# Editing a nanobody against a HicA family toxin

The target was the HicA family toxin component of a toxin-antitoxin system from Anaerococcus.

Target sequence: MTNDTIYGTIIAGGEKYLTKKDKLIKKMKTNPNNISPDEIEKVLEWEGFERRKSNAGSHKVFKRKSDGKVFNLVLARNPVKKYQVEDLLKILDGED

Starting nanobody, numbered sequentially rather than by an antibody scheme: EVQLVESGGGLVQAGGSLRLSCVASGIGADLNRAAWYRQPPGNERDWVATINRKNTNYADSVKGRFTVSRDNAKNTLYLQMNSLEPEDTATYYCWDFRHSIWGQGTLVTVSS

Predicted structure:
């Protein structure tokens, strides 16, 4: 019997189905030191965050209108620092 | 592989009502976390309402007038729109958070 993951939908026949978002979140969990700013932004966009207007060039601020949550993305590095990946993952865990 | 198809748009007089539908199809299709957005002519797409397993949330501009609901047996999301105003004129889009996909949209025109 194939070991199923907690990510993705189990379909008929026990086959695992993973969306693009599921795959990227799995990467963030297993390899958090190798996540680009673009990958963070993609997940934020998929989760309904919109970029807020900013006068500073050192970071981007994202807000989700449905619940008012805010995420700050520091642009200094590629890949991003691990704590930023962990912060995003905490927000995503709250969606259970 | 998952597709969303919106329907139910049309021309309606101010004060009238419409019910929009969004049918999800394909392997893995569900609407456990989904939203309605709208794009007024010449403007950016704007959030209208979100539904998840626990809650519904609405933009301030539509609270009390719009209701989002879901029929899981039909994989269908609904938006009941009452007391429509001309500023509600827009193309309405369904969004599936799980699969990060949009539908093609359905046009609602509210005449004064």
């Amino acid at each position: 019997m194939t070991n199923d993951t907690i990510y993705g939908t189990i379909i008929a026949g026990g086959e695992k189905y993973l969306t693009k978002k599921d795959k990227l979140i799995k990467k963030m969990k297993t390899n958090p030191n190798n996540i680009s700013p673009d990958e963070i932004e993609k997940v934020l966009e998929w989760e309904g965050f919109e970029r807020r207007k900013s006068n500073a060039g050192s970071h981007k601020v994202f807000k989700r209108k449905s619940d008012g949550k805010v995420f700050n993305l520091v642009l200094a590095r590629n890949p991003v620092k691990k704590y930023q990946v962990e912060d995003l993952l905490k927000i995503l865990d709250g969606e259970d | 592989e998952v597709q969303l198809v919106e329907s139910g748009g049309g021309l309606v007089q101010a004060g009238g009502s419409l019910r929009l539908s969004c049918v999800a199809s394909g392997i893995g299709a569900d609407l456990n976390r989904a939203a309605w957005y709208r794009q007024p002519p010449g403007n950016e797409r704007d959030w209208v309402a979100t539904i998840n397993r626990k809650n519904t949330n609405y933009a301030d501009s539509v609270k009390g007038r719009f209701t989002v609901s879901r029929d899981n047996a039909k994989n269908t999301l609904y938006l009941q729109m009452n007391s429509l105003e001309p500023e509600d004129t827009a193309t309405y889009y369904c969004w599936d958070f799980r699969h990060s996909i949009w539908g093609q949209g359905t046009l609602v025109t509210v005449s004064s």

All structures here were computed, and every verdict on binding is a prediction drawn from them, not a measurement.

1. As a variant of the starting sequence, R33K was predicted to be a far weaker binder. In CDR1, the binder's R33 had formed salt bridges with target E47 and E95 and rested against E95, despite the nearby positive charges of target K21 and R64. The lysine mutant could not be placed reliably on the target. Charge alone was apparently insufficient, perhaps because arginine's broad guanidinium group can span two carboxylates more easily than lysine's single amine. The starting design remained the parent sequence.

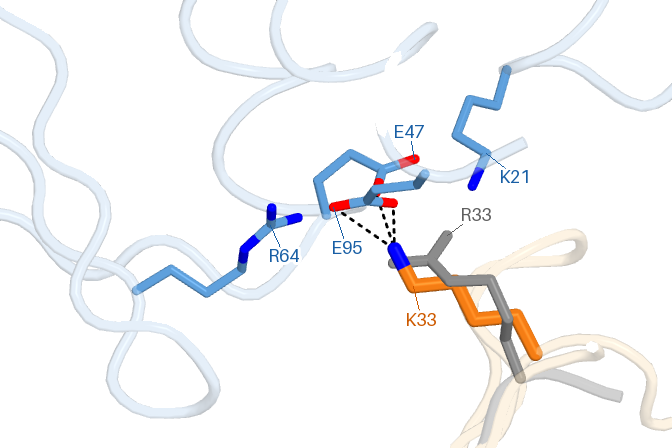
R33K, with the old side chain in gray, the new one in orange, and target K21, E47, R64 and E95 in blue. Dashes in these pictures mark polar contacts in a single prediction; a bond that most other predictions lack is treated as absent in the text.

2. Predicted affinity following K54R and R98Y, with the parent sequence as reference, decreased sharply. The binder's K54, in CDR2, had made no lasting contact, whereas R98, in CDR3, had lain against target G8, hydrogen-bonded to T9 and made a backbone hydrogen bond with T19. The mutant had no dependable pose. The old contacts made R98Y the likelier cause, although the pair did not separate the two effects, and neither edit was kept.

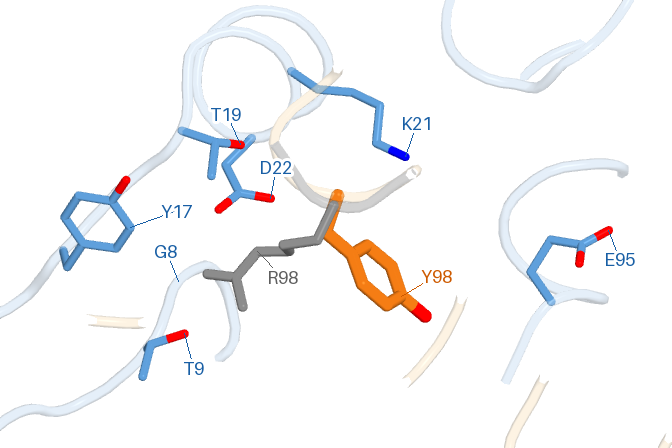
R98Y laid onto the parent's pose, with target G8, T9, T19 and D22 among the residues drawn.

3. F97Y with S100G probably impaired binding, according to the prediction. In the binder's CDR3, F97 had packed against target E47 and made a backbone hydrogen bond with K21, while S100 had leaned on target W46. Tyrosine added a hydroxyl, and glycine removed a side chain and allowed more backbone freedom. Either could have unsettled the loop, but there was no trustworthy pose to show which. Both edits were dropped.

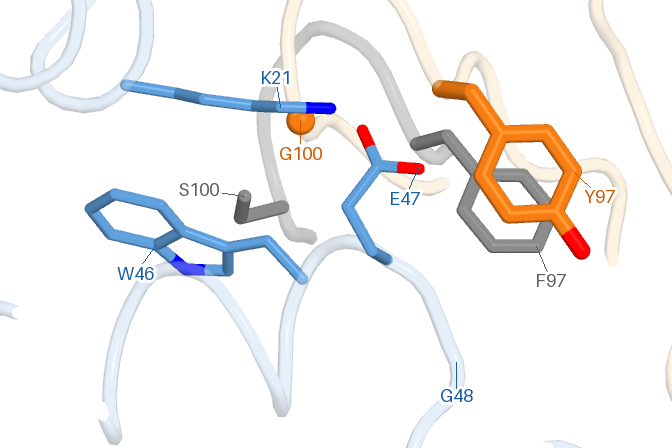
F97Y and S100G beside target K21, W46, E47 and G48.

4. The short version for F97E with R98K: much worse predicted binding. Glutamate put a negative charge where the binder's aromatic ring had met the acidic target E47, and lysine shortened the side chain that had reached target G8 and T9. Repulsion and lost packing were plausible explanations, though no convincing complex emerged to support them. The parent sequence stayed as it was.

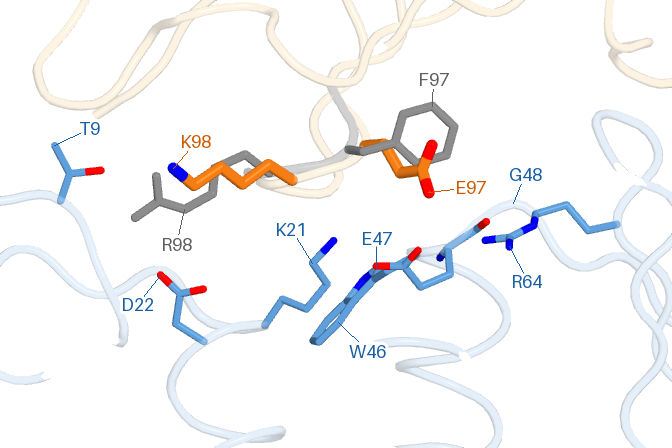
F97E and R98K laid onto the parent's pose, near target T9, K21, D22 and E47.

5. N57T and S100A were evaluated together, and this mutant was predicted to bind more strongly than the parent sequence. Binder position 57, in CDR2, only grazed target S66 before and after, and position 100 still packed against target W46. The pose shifted, but these contacts did not explain the gain. Alanine's methyl may have suited the tryptophan ring better than serine's hydroxyl, yet neither edit could be credited alone. Both entered the parent sequence.

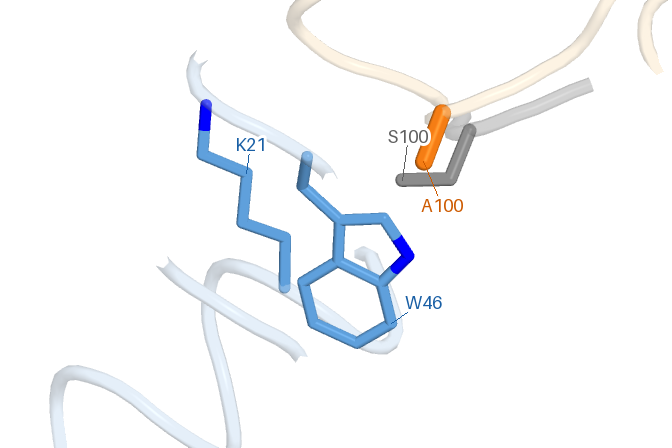
S100A beside target K21 and W46.

6. As a variant of the new parent sequence, the mutant with F97L and R98K was a far weaker binder in the prediction. In this parent, the binder's R98 lay against target Y17 and formed a salt bridge with D22, while F97 still met target K21 and E47. The edits preserved hydrophobicity and charge, yet the mutant found no reliable placement. This suggested that side-chain shape mattered at one or both positions, and the pair was discarded.

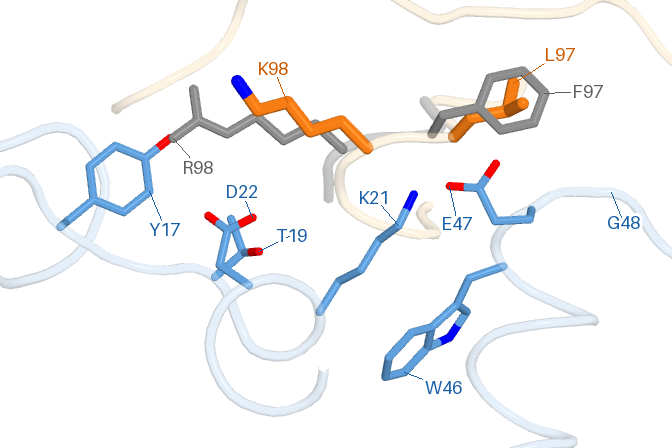
F97L and R98K laid onto the parent's pose, near target Y17, K21, D22 and E47.

7. Computed affinity following W95M fell steeply relative to the parent sequence. The binder's W95, in CDR3, had packed against target W46 and hydrogen-bonded to its backbone. With methionine, the binding mode became uncertain. A flexible thioether offers neither a flat ring nor a hydrogen-bond donor, so hydrophobicity by itself seemed too little for this site. W95 was retained.

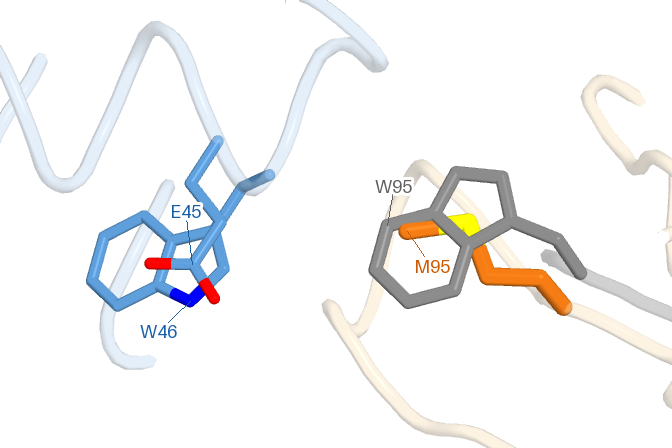
W95M beside target E45 and W46.

8. W95M combined with R98K was predicted to impair binding severely. The edits replaced both the binder's ring against target W46 and the arginine that had engaged target Y17 and D22, leaving no credible pose. Because W95M had already been very damaging alone, this mutant said little about lysine at position 98. It was set aside.

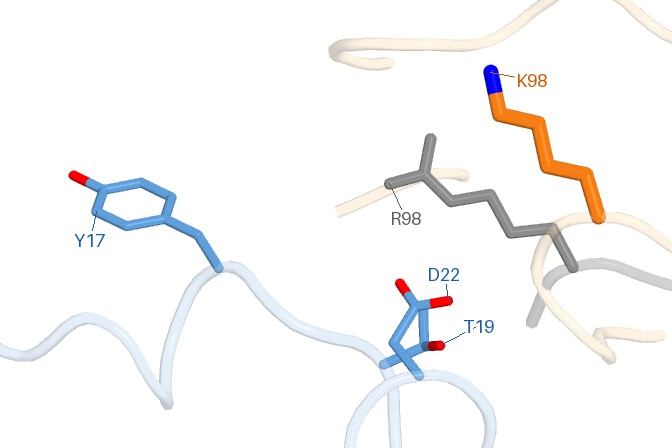
R98K beside target Y17, T19 and D22.

9. The short version for R98Y alone: much worse expected binding. Tyrosine could in principle have packed against target Y17, but it lacked the charge to replace the binder's salt bridge with target D22. The mutant's position on the target was unresolved, and it was not carried forward. The result also showed that R98Y could do heavy damage without K54R.

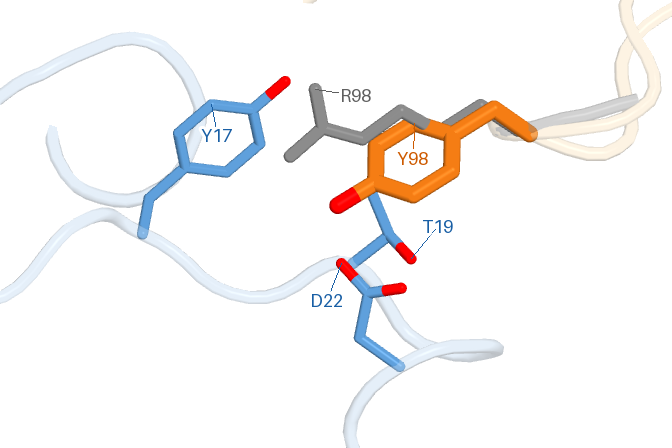
R98Y laid onto the parent's pose, with target Y17, T19 and D22.

10. T57D was evaluated next and was modelled as binding far more weakly than the parent sequence. The binder's T57 had only brushed target S66, and the mutant gave no dependable complex, so contacts did not account for a loss this large. One possibility was that an added negative charge was unwelcome near a target surface bearing several acidic residues. Threonine stayed.

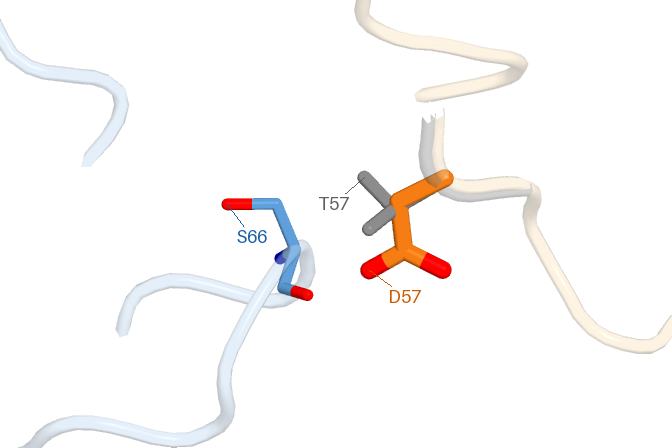
T57D laid onto the parent's pose, with target S66.

11. As a variant of the parent sequence, T50F was predicted to be a far stronger binder. In CDR2, threonine had scarcely reached target S66, whereas phenylalanine packed against it. The larger ring probably filled space left open at the interface. The gain came even though the binder's framework residue D46 now sat near the like charge of target E50. T50F joined the parent sequence.

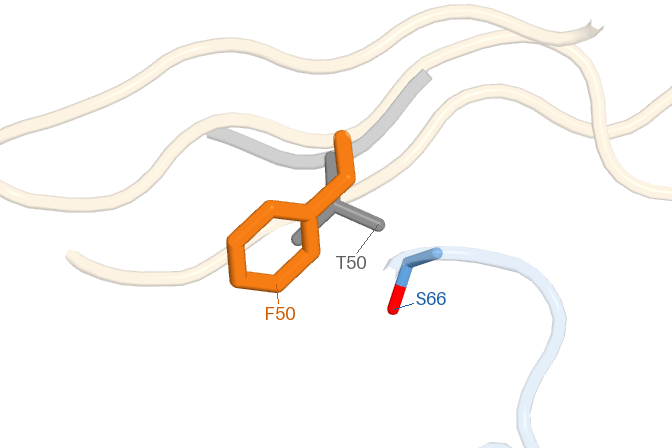
T50F beside target S66.

12. Predicted affinity following A100G dropped far below that of the updated parent sequence. The binder's alanine had rested against target W46, but glycine made only glancing contact with target K21 and W46, and the pose moved. A single methyl group thus appeared important, whether through packing or by restraining CDR3. Alanine was kept.

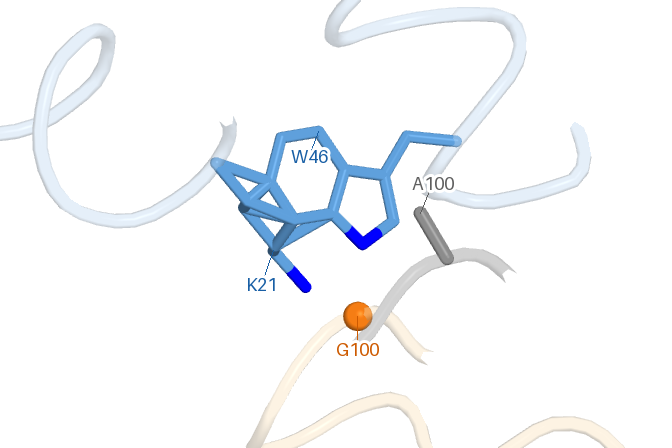
A100G beside target K21 and W46.

13. R98Y, now made in the parent sequence carrying F50, was expected to impair binding greatly. Here the binder's R98 had just one steady interaction, its salt bridge with target D22, and the tyrosine mutant again had no well-defined pose. Better packing in CDR2 evidently did not make up for losing this arginine, so the edit was rejected.

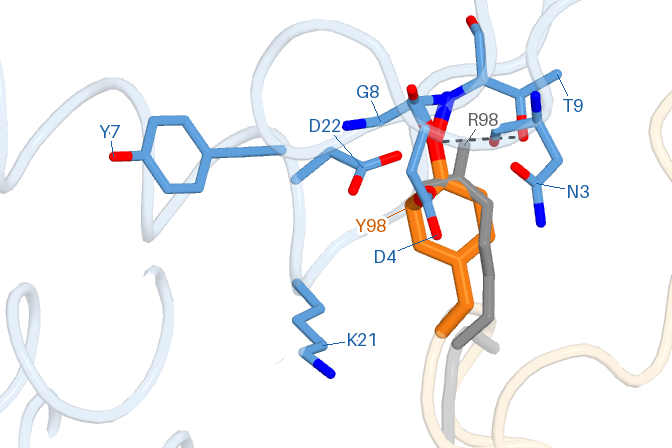
R98Y with target D4, Y7, G8, T9 and D22 among the residues drawn.

14. The short version for W95Y: better predicted binding. In this parent, the binder's W95 still packed against target W46 but no longer hydrogen-bonded to its backbone. Tyrosine did both. The pose also shifted, and binder I27 in CDR1 came to rest against target Y17. Set beside the methionine result, this suggested that the site favored an aromatic ring with a well-placed donor. W95Y was adopted into the parent sequence.

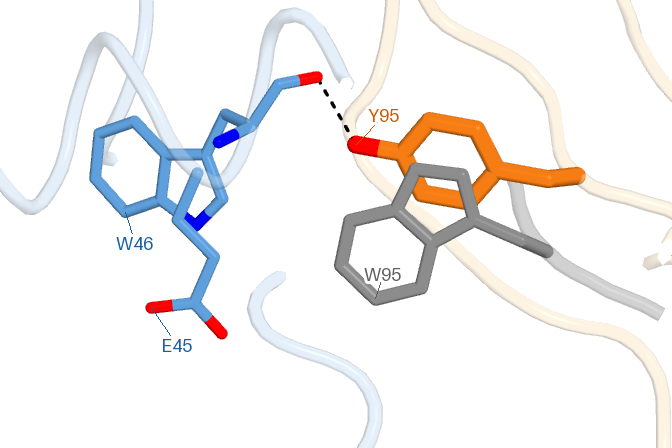
W95Y beside target E45 and W46.

15. When A100W was evaluated, the mutant was predicted to bind more weakly than the parent sequence. Alanine had packed against target K21 and W46. Tryptophan kept those partners, reached target V43 and E47, and hydrogen-bonded to E47. However, the binder shifted, its I27 lost target Y17, and its R98 traded the salt bridge with target D22 for one with target D96. The bulky ring seemed to gain local contacts at the expense of the wider fit, and it was not kept.

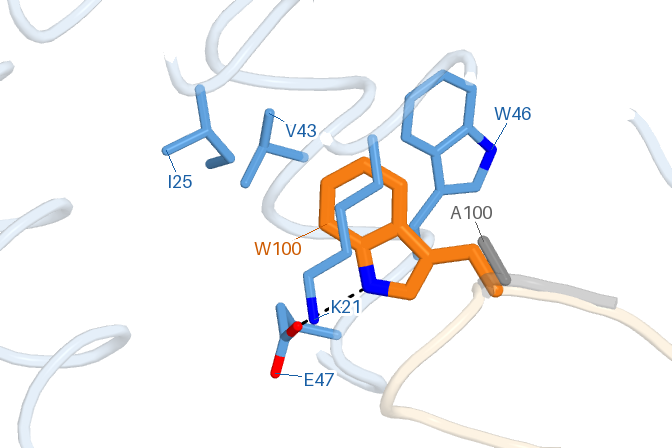
A100W among target K21, I25, V43, W46 and E47.

16. As a variant of the parent sequence, F50R was computed to be a far weaker binder. Like phenylalanine, arginine packed against target S66, and it added salt bridges with target E47 and E95 and a hydrogen bond to the E47 backbone. It also pressed against the positively charged target R64, while binder T57 lost the hydrogen bond it had by then formed with the S66 backbone. Since binder R33 already paired with both glutamates, a second arginine may have crowded too much positive charge into one place. F50 was retained.

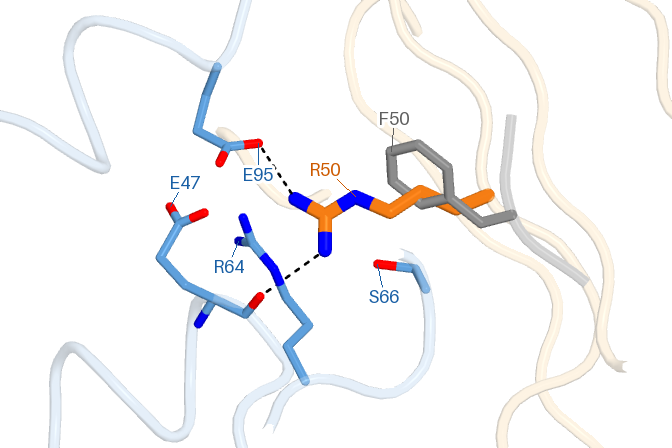
F50R among target E47, R64, S66 and E95.

The best design overall was mutant 14, which carried T50F, N57T, W95Y and S100A. It was predicted to bind far more strongly than the starting nanobody, and its interface was modelled with confidence.

Final sequence: EVQLVESGGGLVQAGGSLRLSCVASGIGADLNRAAWYRQPPGNERDWVAFINRKNTTYADSVKGRFTVSRDNAKNTLYLQMNSLEPEDTATYYCYDFRHAIWGQGTLVTVSS

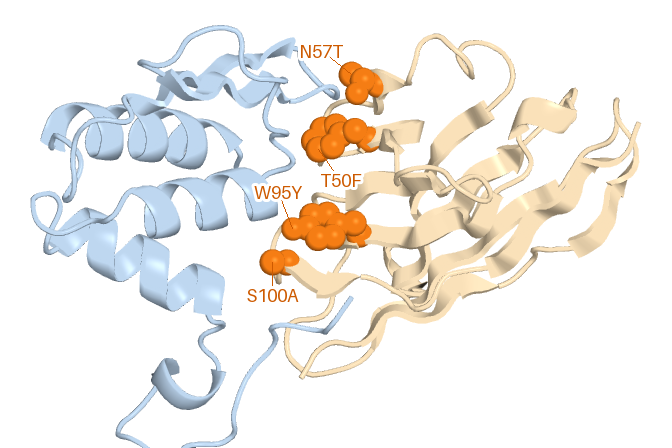
The whole final complex, with the target in pale blue, the binder in pale orange and the side chains that differ from the start as orange spheres.

For this target, the predictions favored arginine at binder position 33, facing target E47 and E95, and at position 98, facing target D22. They favored phenylalanine at position 50 against target S66, with a neutral threonine at position 57 beside that residue's backbone. Around target W46, they preferred a hydrogen-bonding aromatic residue at binder position 95, with tyrosine the best tried, and a small alanine at position 100. Binder F97 stayed against target K21 and E47, though it was never edited alone. Binder I27, D46, W47 and H99 completed the interface, but their preferences went untested.

The predictions disfavored lysine at binder position 33, arginine at 50, aspartate at 57, methionine at 95, tyrosine at 98, and both glycine and tryptophan at 100. Overall, they rewarded closer packing that preserved the existing salt bridges, while extra contacts did not pay when they came with crowded charges or displaced neighbors.